A nanobody against a bacterial DUF1801 domain-containing protein

An aspartate in a loop of this target offers a binder both a negative charge and backbone atoms for hydrogen bonding. Nearby, a helix presents alanines, a threonine and a tryptophan. The target is a bacterial DUF1801 domain-containing protein, and the binder is a nanobody.

Target: MSPAPQPHIPEVEAWFATTGDREPDLRAVDALIREHAPHLRPAMSGDMIGYGLIDYRPRSAKETRQLPILSLANQKRHMSLYACAVIDGEYVAELYADRLGSVSCGKSCIRFTRADRLDQAGLAEMLATIDERYARGDTLYG

Starting nanobody: QVQLQESGGGLVQAGGSLRLSCAASGSISSNNYVGWYRQAPGKQREFVAISSGDTPGYAGSVKGRFTISRDNAKNTVYLQMNSLEPEDTAVYYCNVSEGMLSYWGQGTQVTVSA

The predicted pose of the binder on its target:
Amino acid sequence: MSPAPQPHIPEVEAWFATTGDREPDLRAVDALIREHAPHLRPAMSGDMIGYGLIDYRPRSAKETRQLPILSLANQKRHMSLYACAVIDGEYVAELYADRLGSVSCGKSCIRFTRADRLDQAGLAEMLATIDERYARGDTLYG
Amino acid sequence: QVQLQESGGGLVQAGGSLRLSCAASGSISSNNYVGWYRQAPGKQREFVAISSGDTPGYAGSVKGRFTISRDNAKNTVYLQMNSLEPEDTAVYYCNVSEGMLSYWGQGTQVTVSA
Repeated sequence: MSPAPQPHIPEVEAWFATTGDREPDLRAVDALIREHAPHLRPAMSGDMIGYGLIDYRPRSAKETRQLPILSLANQKRHMSLYACAVIDGEYVAELYADRLGSVSCGKSCIRFTRADRLDQAGLAEMLATIDERYARGDTLYG
Repeated sequence: QVQLQESGGGLVQAGGSLRLSCAASGSISSNNYVGWYRQAPGKQREFVAISSGDTPGYAGSVKGRFTISRDNAKNTVYLQMNSLEPEDTAVYYCNVSEGMLSYWGQGTQVTVSA
């Protein structure tokens, strides 16, 4: 018998508890992110799980901010996976749009109502592509 | 920009109760995540509780003893703390989040004596 997947830090675990009936879907997507993008460590970012938080301070800002490469969100009408990574001038989510399943895809946002509407193979490839570039230090915001 | 101000902290004997309040200068809606965190001297800030709408999540160490709630009409977030233990001694911080925006209060001291 295999042990249960590693729990998140207590804050992220509590976030899942707030998601009600969507918890299985959100956990399924989280599991794919952790499996295929392991260098993007999870932490809370506002009201979303952020993956791959990097320090960011624009020249006009008073404080350093953390920006996630990926964000998993529970929104009123749908769940969202935000992917702000850019490769060769294009958002990676747009490059994969036709391979992500029966979902609504904008430039950097993948909206879904159920995890089983996502194409797991396409999503896994997108995640691995982002992870590989992040791990080698590439600039992902263009 | 939302400004947050905590109150209700103080000194209490072990086994006692306190209710913390967090007043917001702007509107809080059911779509905002609200939360409480705490930091003991020399330790990292740790998560205590969050709530989305009326659905809460708690740290294991406080589950069953603490209750987060909110009154959106009063723009106020609460933390009811029962069965307090000396290990609960910390500065308690209120948090309100929406999307990537996150606002923090100044903190209120809670001290639990043996």

All structures and binding changes here are computed, and none has been checked by experiment. Numbering runs sequentially along each chain, without an antibody numbering scheme.

That aspartate is the target's Asp47. The nanobody's CDR3 hydrogen-bonds to it through Gly99, while CDR1's Tyr33 reaches both Asp47 and the helix. CDR2 and framework residues Tyr37 and Phe47 lie along the helix. Each step mutates the incumbent, the best nanobody so far, which at first is the starting design.

Would p.Pro56Thr + p.Gly57Lys give a better binder than the incumbent?

Result: No, a far worse one is predicted. Both original CDR2 residues graze the target helix around Ala17 and Thr18, and the variant cannot be placed reliably. A long, charged lysine may suit this shallow surface poorly, though losing the rigid proline could also matter.

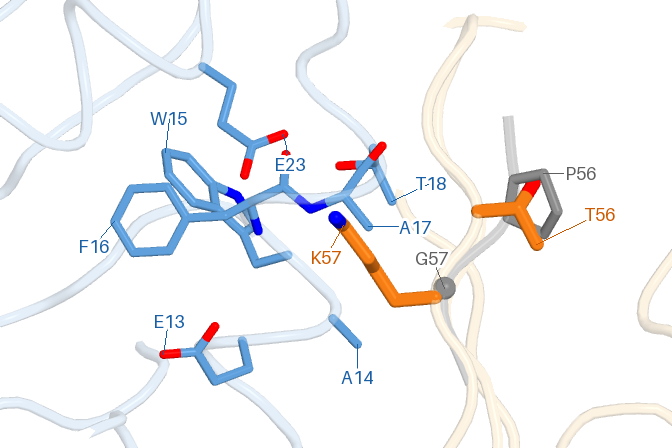
p.Pro56Thr + p.Gly57Lys laid onto the earlier pose near target Ala14, Ala17 and Thr18, with old side chains gray, new ones orange and target residues blue. Only one of the repeated predictions is pictured each time, with dashes for its possible hydrogen bonds; the text counts only contacts that most of the models share.

Is the nanobody a worse binder after p.Tyr33Ile + p.Pro56Thr?

Result: Yes, it is predicted to bind far worse. Tyr33 hydrogen-bonds to target Trp15 and Thr18 and rests against Trp15 and Asp47. Isoleucine has neither its ring nor its hydroxyl, but with no trustworthy pose, its effect cannot be separated from that of Thr56.

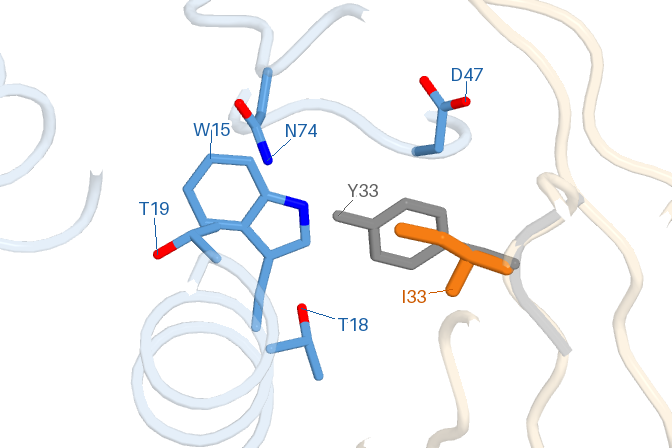
p.Tyr33Ile beside target Trp15, Thr18 and Asp47.

Can we make p.Thr55Arg + p.Gly57Leu without losing binding?

Result: No, binding is expected to drop sharply. Thr55 in CDR2 sits against target Thr18, and no convincing complex emerges for the variant. Both replacements add bulk, which may crowd the helix.

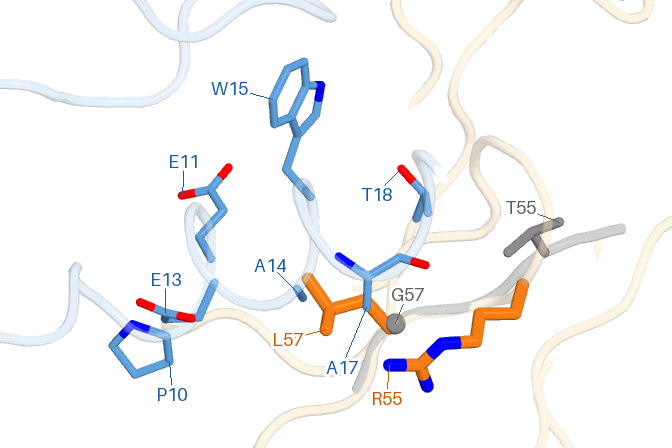
p.Thr55Arg + p.Gly57Leu laid onto the earlier pose near target Ala14, Ala17 and Thr18.

Would one expect p.Ser52Lys + p.Gly57Glu to bind less well than the incumbent?

Result: Yes, much weaker binding is expected. Ser52 in CDR2 only brushes target Thr18, and the variant's placement is uncertain. Glutamate at 57 would face uncharged Ala14, Ala17 and Thr18, a plausible mismatch, although neither mutation is tested alone.

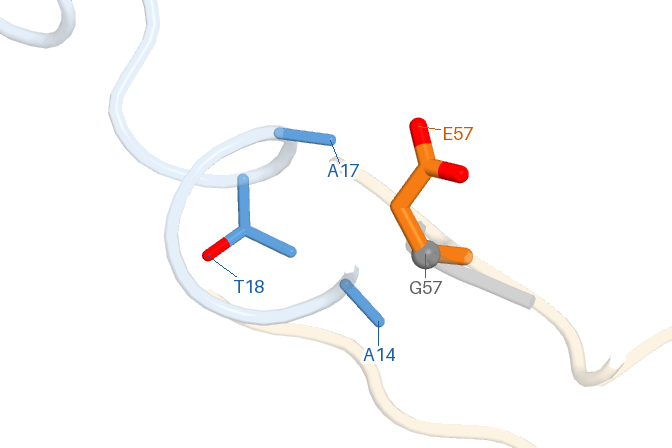
p.Gly57Glu beside target Ala14, Ala17 and Thr18.

Does p.Tyr33Ile + p.Pro56Phe bind more tightly or more loosely?

Result: Far more loosely, by prediction. Again Tyr33's hydrogen-bonding ring is removed and no dependable pose appears. Two different substitutions at 56 now share this outcome, which casts suspicion on Ile33, though both variants also lose Pro56.

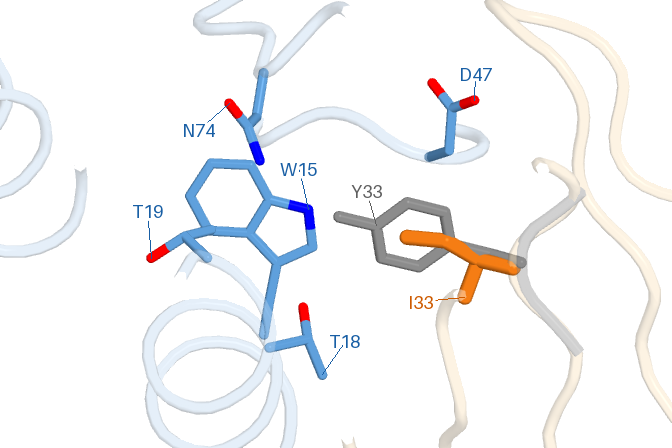
p.Tyr33Ile with target Trp15, Thr18, Asp47 and Asn74.

Would p.Ser52Tyr + p.Gly57Pro give a better binder?

Result: No, the prediction is for a far worse one. Two small CDR2 residues that skim the target helix become a large aromatic and a backbone-constraining ring. The variant finds no settled position, so contacts cannot say which is responsible.

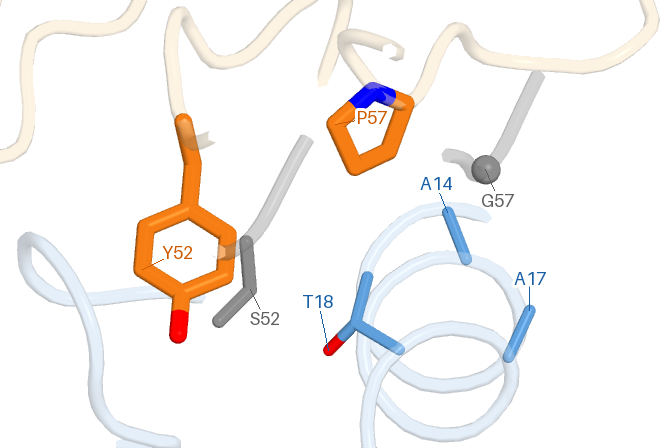
p.Ser52Tyr + p.Gly57Pro near target Ala14, Ala17 and Thr18.

Is the nanobody a worse binder after p.Asn31Asp + p.Tyr58Met + p.Glu98His + p.Met100Phe?

Result: No, it is predicted to bind better, and all four mutations enter the incumbent. In CDR3, Met100 lay against target Met48, Leu67 and Pro68; Phe100 keeps Met48 and Pro68 and trades Leu67 for Ser71. His98 removes a negative charge near target Asp47, while Asp31 in CDR1 brings one within reach of target Lys76. Met58 in CDR2 grazes target Ala14, as tyrosine did. Better charge matching and aromatic packing may both help, but the credit is shared.

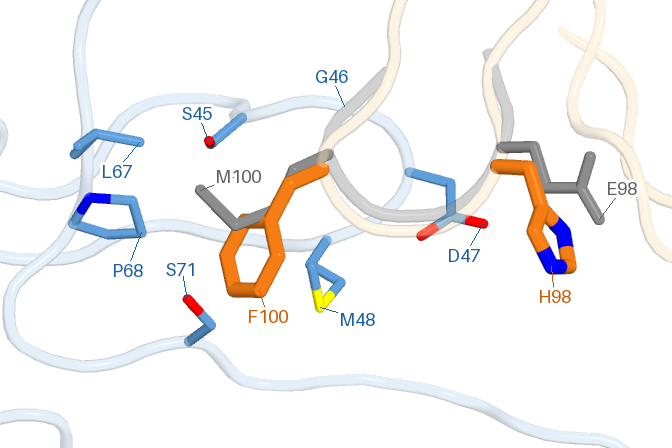
p.Glu98His + p.Met100Phe with target Asp47, Met48, Leu67, Pro68 and Ser71.

Can we make p.Asp31Ser + p.Pro56Arg + p.Gly57Pro + p.His98Glu without losing binding?

Result: No, a large loss is predicted, with no reliable pose. Besides reshaping CDR2 beside the helix, this variant removes the negative charge near target Lys76 and restores the one near target Asp47. Either change in charge could be unfavorable.

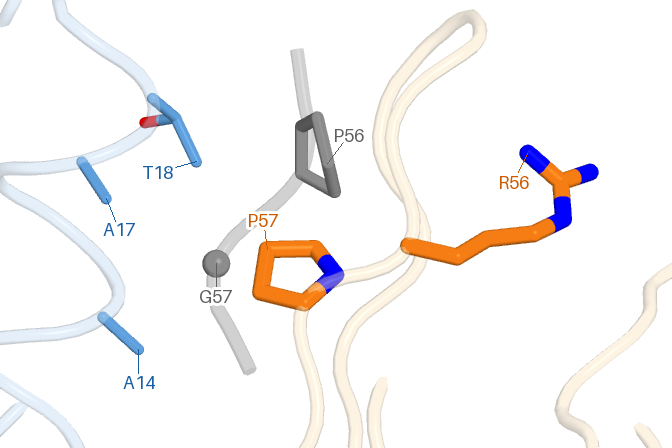
p.Pro56Arg + p.Gly57Pro near target Ala14, Ala17 and Thr18.

Would one expect p.Tyr33His + p.Ile50Leu to bind less well?

Result: Yes, weaker binding is expected. His33 keeps contact with target Asp47 but loses tyrosine's hydrogen bond and packing with Trp15. Leu50 in CDR2 retains target Trp15 and Thr18 but lets go of Ala14. Ser52 settles against Thr18, apparently too little compensation.

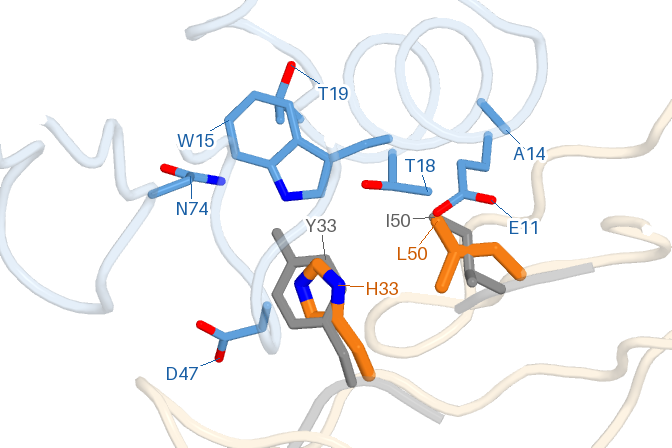
p.Tyr33His + p.Ile50Leu with target Ala14, Trp15, Thr18 and Asp47.

Does p.Pro56Arg + p.Gly57Pro bind more tightly or more loosely?

Result: More tightly, by prediction, and the pair is carried forward. Pro57 presses against target Ala14, Ala17 and Thr18, which glycine only skimmed; a compact nonpolar ring seems suited to these small side chains. Arg56 has no lasting target contact. Ser52 gains target Thr18 and Phe100 gains Tyr82, while Tyr33 loses its hydrogen bond to Trp15 and Ile50 leaves Ala14 and Trp15.

The same pair on the same incumbent fared badly when joined by p.Asp31Ser + p.His98Glu, so that loss traces to one or both of those mutations.

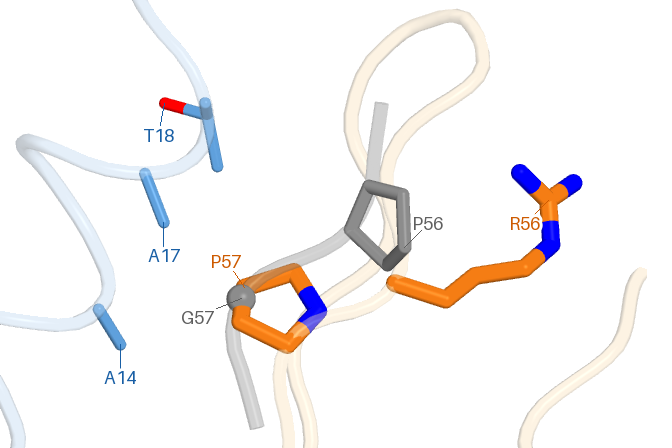
p.Pro56Arg + p.Gly57Pro with target Ala14, Ala17 and Thr18.

Would p.Tyr33His + p.Thr55Tyr + p.Pro57Thr + p.Ser97His give a better binder?

Result: No, a far worse one is predicted. Thr55 and Pro57 lie on the target helix, Tyr33 on target Trp15, Met44 and Asp47, and CDR3's Ser97 on target Gly46 and Asp47. The variant has no credible pose. Rings at 55 and 97 may be too big, but any of the four mutations could contribute.

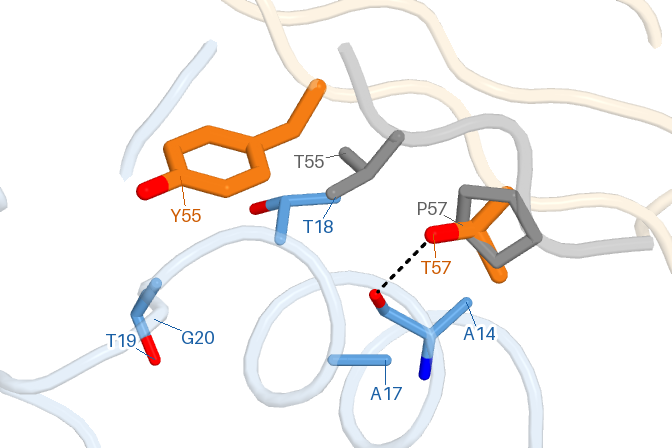
p.Thr55Tyr + p.Pro57Thr near target Ala14, Ala17 and Thr18.

Is the nanobody a worse binder after p.Tyr33Leu + p.Ser52Lys?

Result: No, it is predicted to bind better and becomes the incumbent. Leu33 keeps target Asp47 while giving up Trp15 and Met44. Lys52 rests on target Thr18, as serine did, and its longer reach adds a hydrogen bond to the backbone of target Asn74. Ile50 now packs against Ala14 and Thr18. The smaller leucine may leave room for lysine, though the two are not separated here. Neither losing Tyr33 nor gaining Lys52 is therefore always harmful.

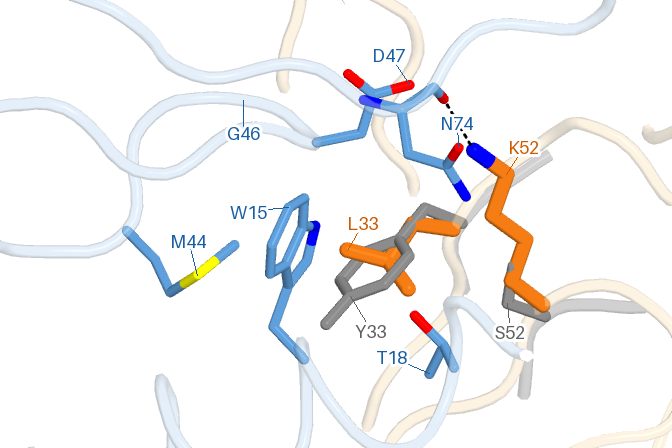
p.Tyr33Leu + p.Ser52Lys with target Trp15, Thr18, Asp47 and Asn74.

Can we make p.Asp31Ser + p.Asn32Phe + p.Leu33Tyr + p.His98Arg without losing binding?

Result: No, binding is expected to fall steeply. Tyr33 regains target Trp15, but Lys52 loses its bond to target Asn74 and Ile50 loses Thr18. Ser31 drops the light contacts with target Asp47 and Lys76, CDR1 position 32 stays out of steady contact, and Arg98 merely brushes Asp47. Tyrosine may compete with Lys52 for space, though the other mutations cloud that reading.

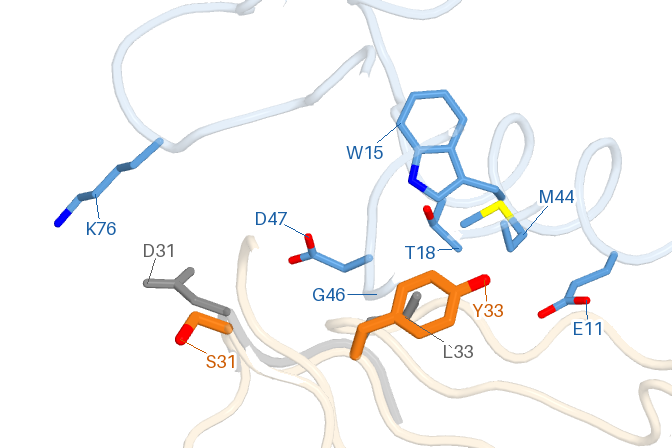
p.Asp31Ser + p.Leu33Tyr with target Trp15, Asp47 and Lys76.

Would one expect p.Thr55Leu + p.Pro57Leu to bind less well?

Result: Yes, much weaker binding is expected. Leu55 still meets target Thr18, and Leu57 keeps Ala14 and Ala17 but loses Thr18. That small change hardly explains so large a drop; proline's hold on the loop's shape may matter too.

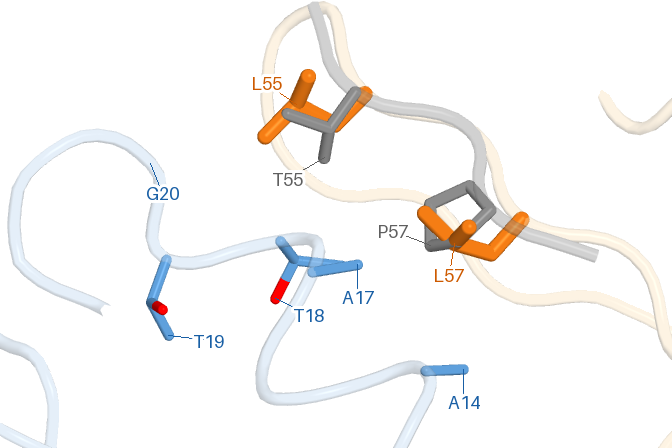
p.Thr55Leu + p.Pro57Leu with target Ala14, Ala17 and Thr18.

Does p.Asp31Ser + p.Lys52Arg + p.His98Trp + p.Ser102Ala bind more tightly or more loosely?

Result: More loosely, by prediction. Arg52 forms a salt bridge with target Asp47 and a hydrogen bond to Thr18's backbone, replacing lysine's packing on Thr18 and bond to Asn74. Ser31 and Trp98 lose their predecessors' light target contacts, while Ala102 in CDR3 grazes target Gly46 as before. A new salt bridge does not guarantee an overall gain.

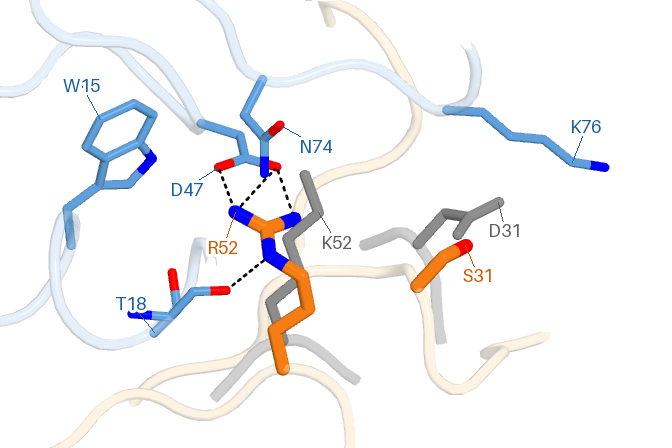
p.Asp31Ser + p.Lys52Arg with target Thr18, Asp47, Asn74 and Lys76.

Would p.Asp31Glu + p.Phe100Met give a better binder?

Result: No, an equivalent one is predicted, and the incumbent stays. Glu31 keeps the negative charge and reaches far enough to lie against target Lys76. Met100 retains target Met48 and exchanges Tyr82 for Pro68, while Lys52 slips off Thr18. Either both swaps are tolerated or their effects cancel.

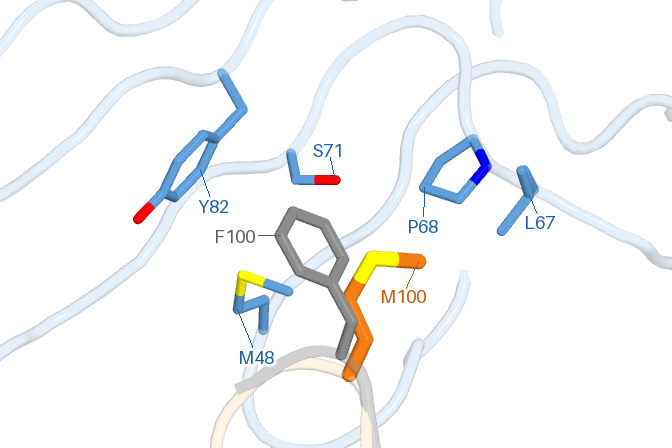
p.Phe100Met with target Met48, Pro68 and Tyr82.

Is the nanobody a worse binder after p.Leu33Ile + p.Pro57Asp?

Result: Yes, it is predicted to bind far worse, and its position is unresolved. Aspartate puts a charge where proline covered target Ala14, Ala17 and Thr18. Isoleucine branches closer to the backbone than leucine and may fit less well beside target Asp47.

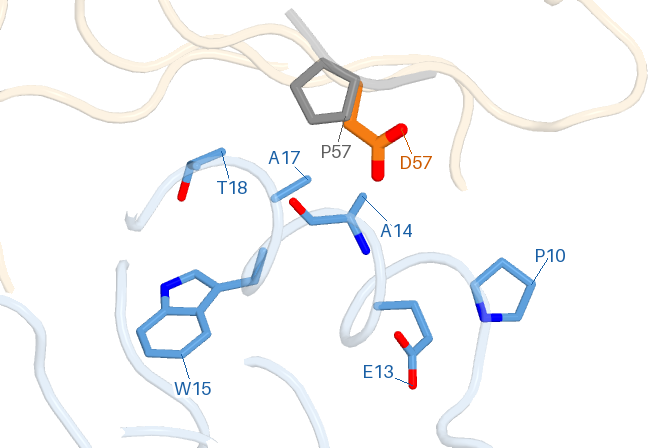
p.Pro57Asp laid onto the earlier pose near target Ala14, Ala17 and Thr18.

Can we make p.Thr55Trp + p.Pro57Gln + p.Ser97Lys + p.Ser102Lys without losing binding?

Result: No, a large loss is expected, without a dependable pose. Compact CDR2 residues on the helix grow larger, and two serines near target Gly46 become lysines. Crowding could outweigh any attraction to target Asp47.

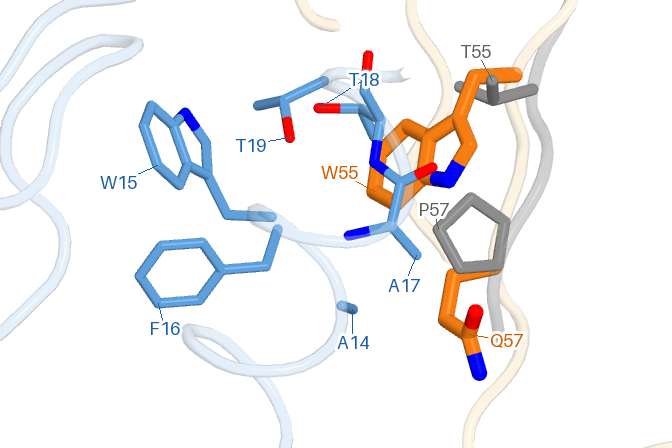
p.Thr55Trp + p.Pro57Gln laid onto the earlier pose near target Ala14, Ala17 and Thr18.

The best design overall carries p.Asn31Asp + p.Tyr33Leu + p.Ser52Lys + p.Pro56Arg + p.Gly57Pro + p.Tyr58Met + p.Glu98His + p.Met100Phe. It is predicted to bind far better than the start, with a confidently modelled interface.

Final nanobody: QVQLQESGGGLVQAGGSLRLSCAASGSISSDNLVGWYRQAPGKQREFVAISKGDTRPMAGSVKGRFTISRDNAKNTVYLQMNSLEPEDTAVYYCNVSHGFLSYWGQGTQVTVSA

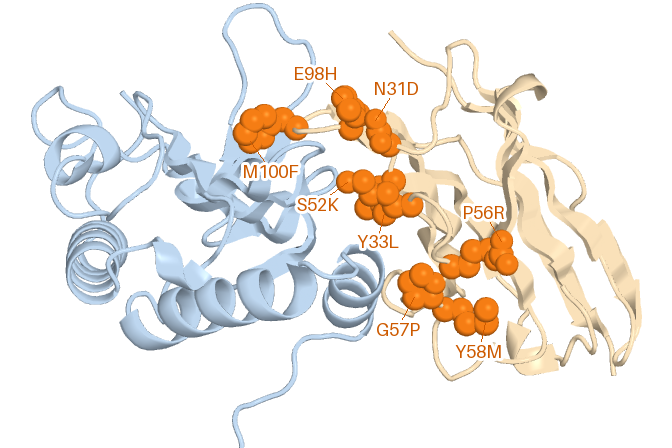
The final complex, with the target pale blue, the nanobody pale orange and side chains that differ from the start as orange spheres.

What does this target want? Along its helix, the predictions favor compact packing from the nanobody's Ile50, Thr55 and Pro57 over Ala14, Ala17 and Thr18. Framework Tyr37 hydrogen-bonds to target Glu11, and Phe47 covers target Pro10, Glu11 and Ala14, though neither is varied.

Around the target's loop, the favored design pairs Leu33 against Asp47 with Lys52 reaching the backbone of Asn74. Small Ser97 lies on target Gly46 and Asp47, and Gly99, also never varied, hydrogen-bonds to Asp47 through its backbone. Position 100 takes a hydrophobic side chain, phenylalanine or perhaps methionine, against target Met48. An acidic residue at 31, near target Lys76, and histidine at 98 accompany the best predictions.

The predictions discourage bulk at 55 and 97, replacing Pro57, isoleucine or histidine at 33, and serine at 31. Because every step combines mutations, these preferences are inferences from groups, and each may depend on its neighbors.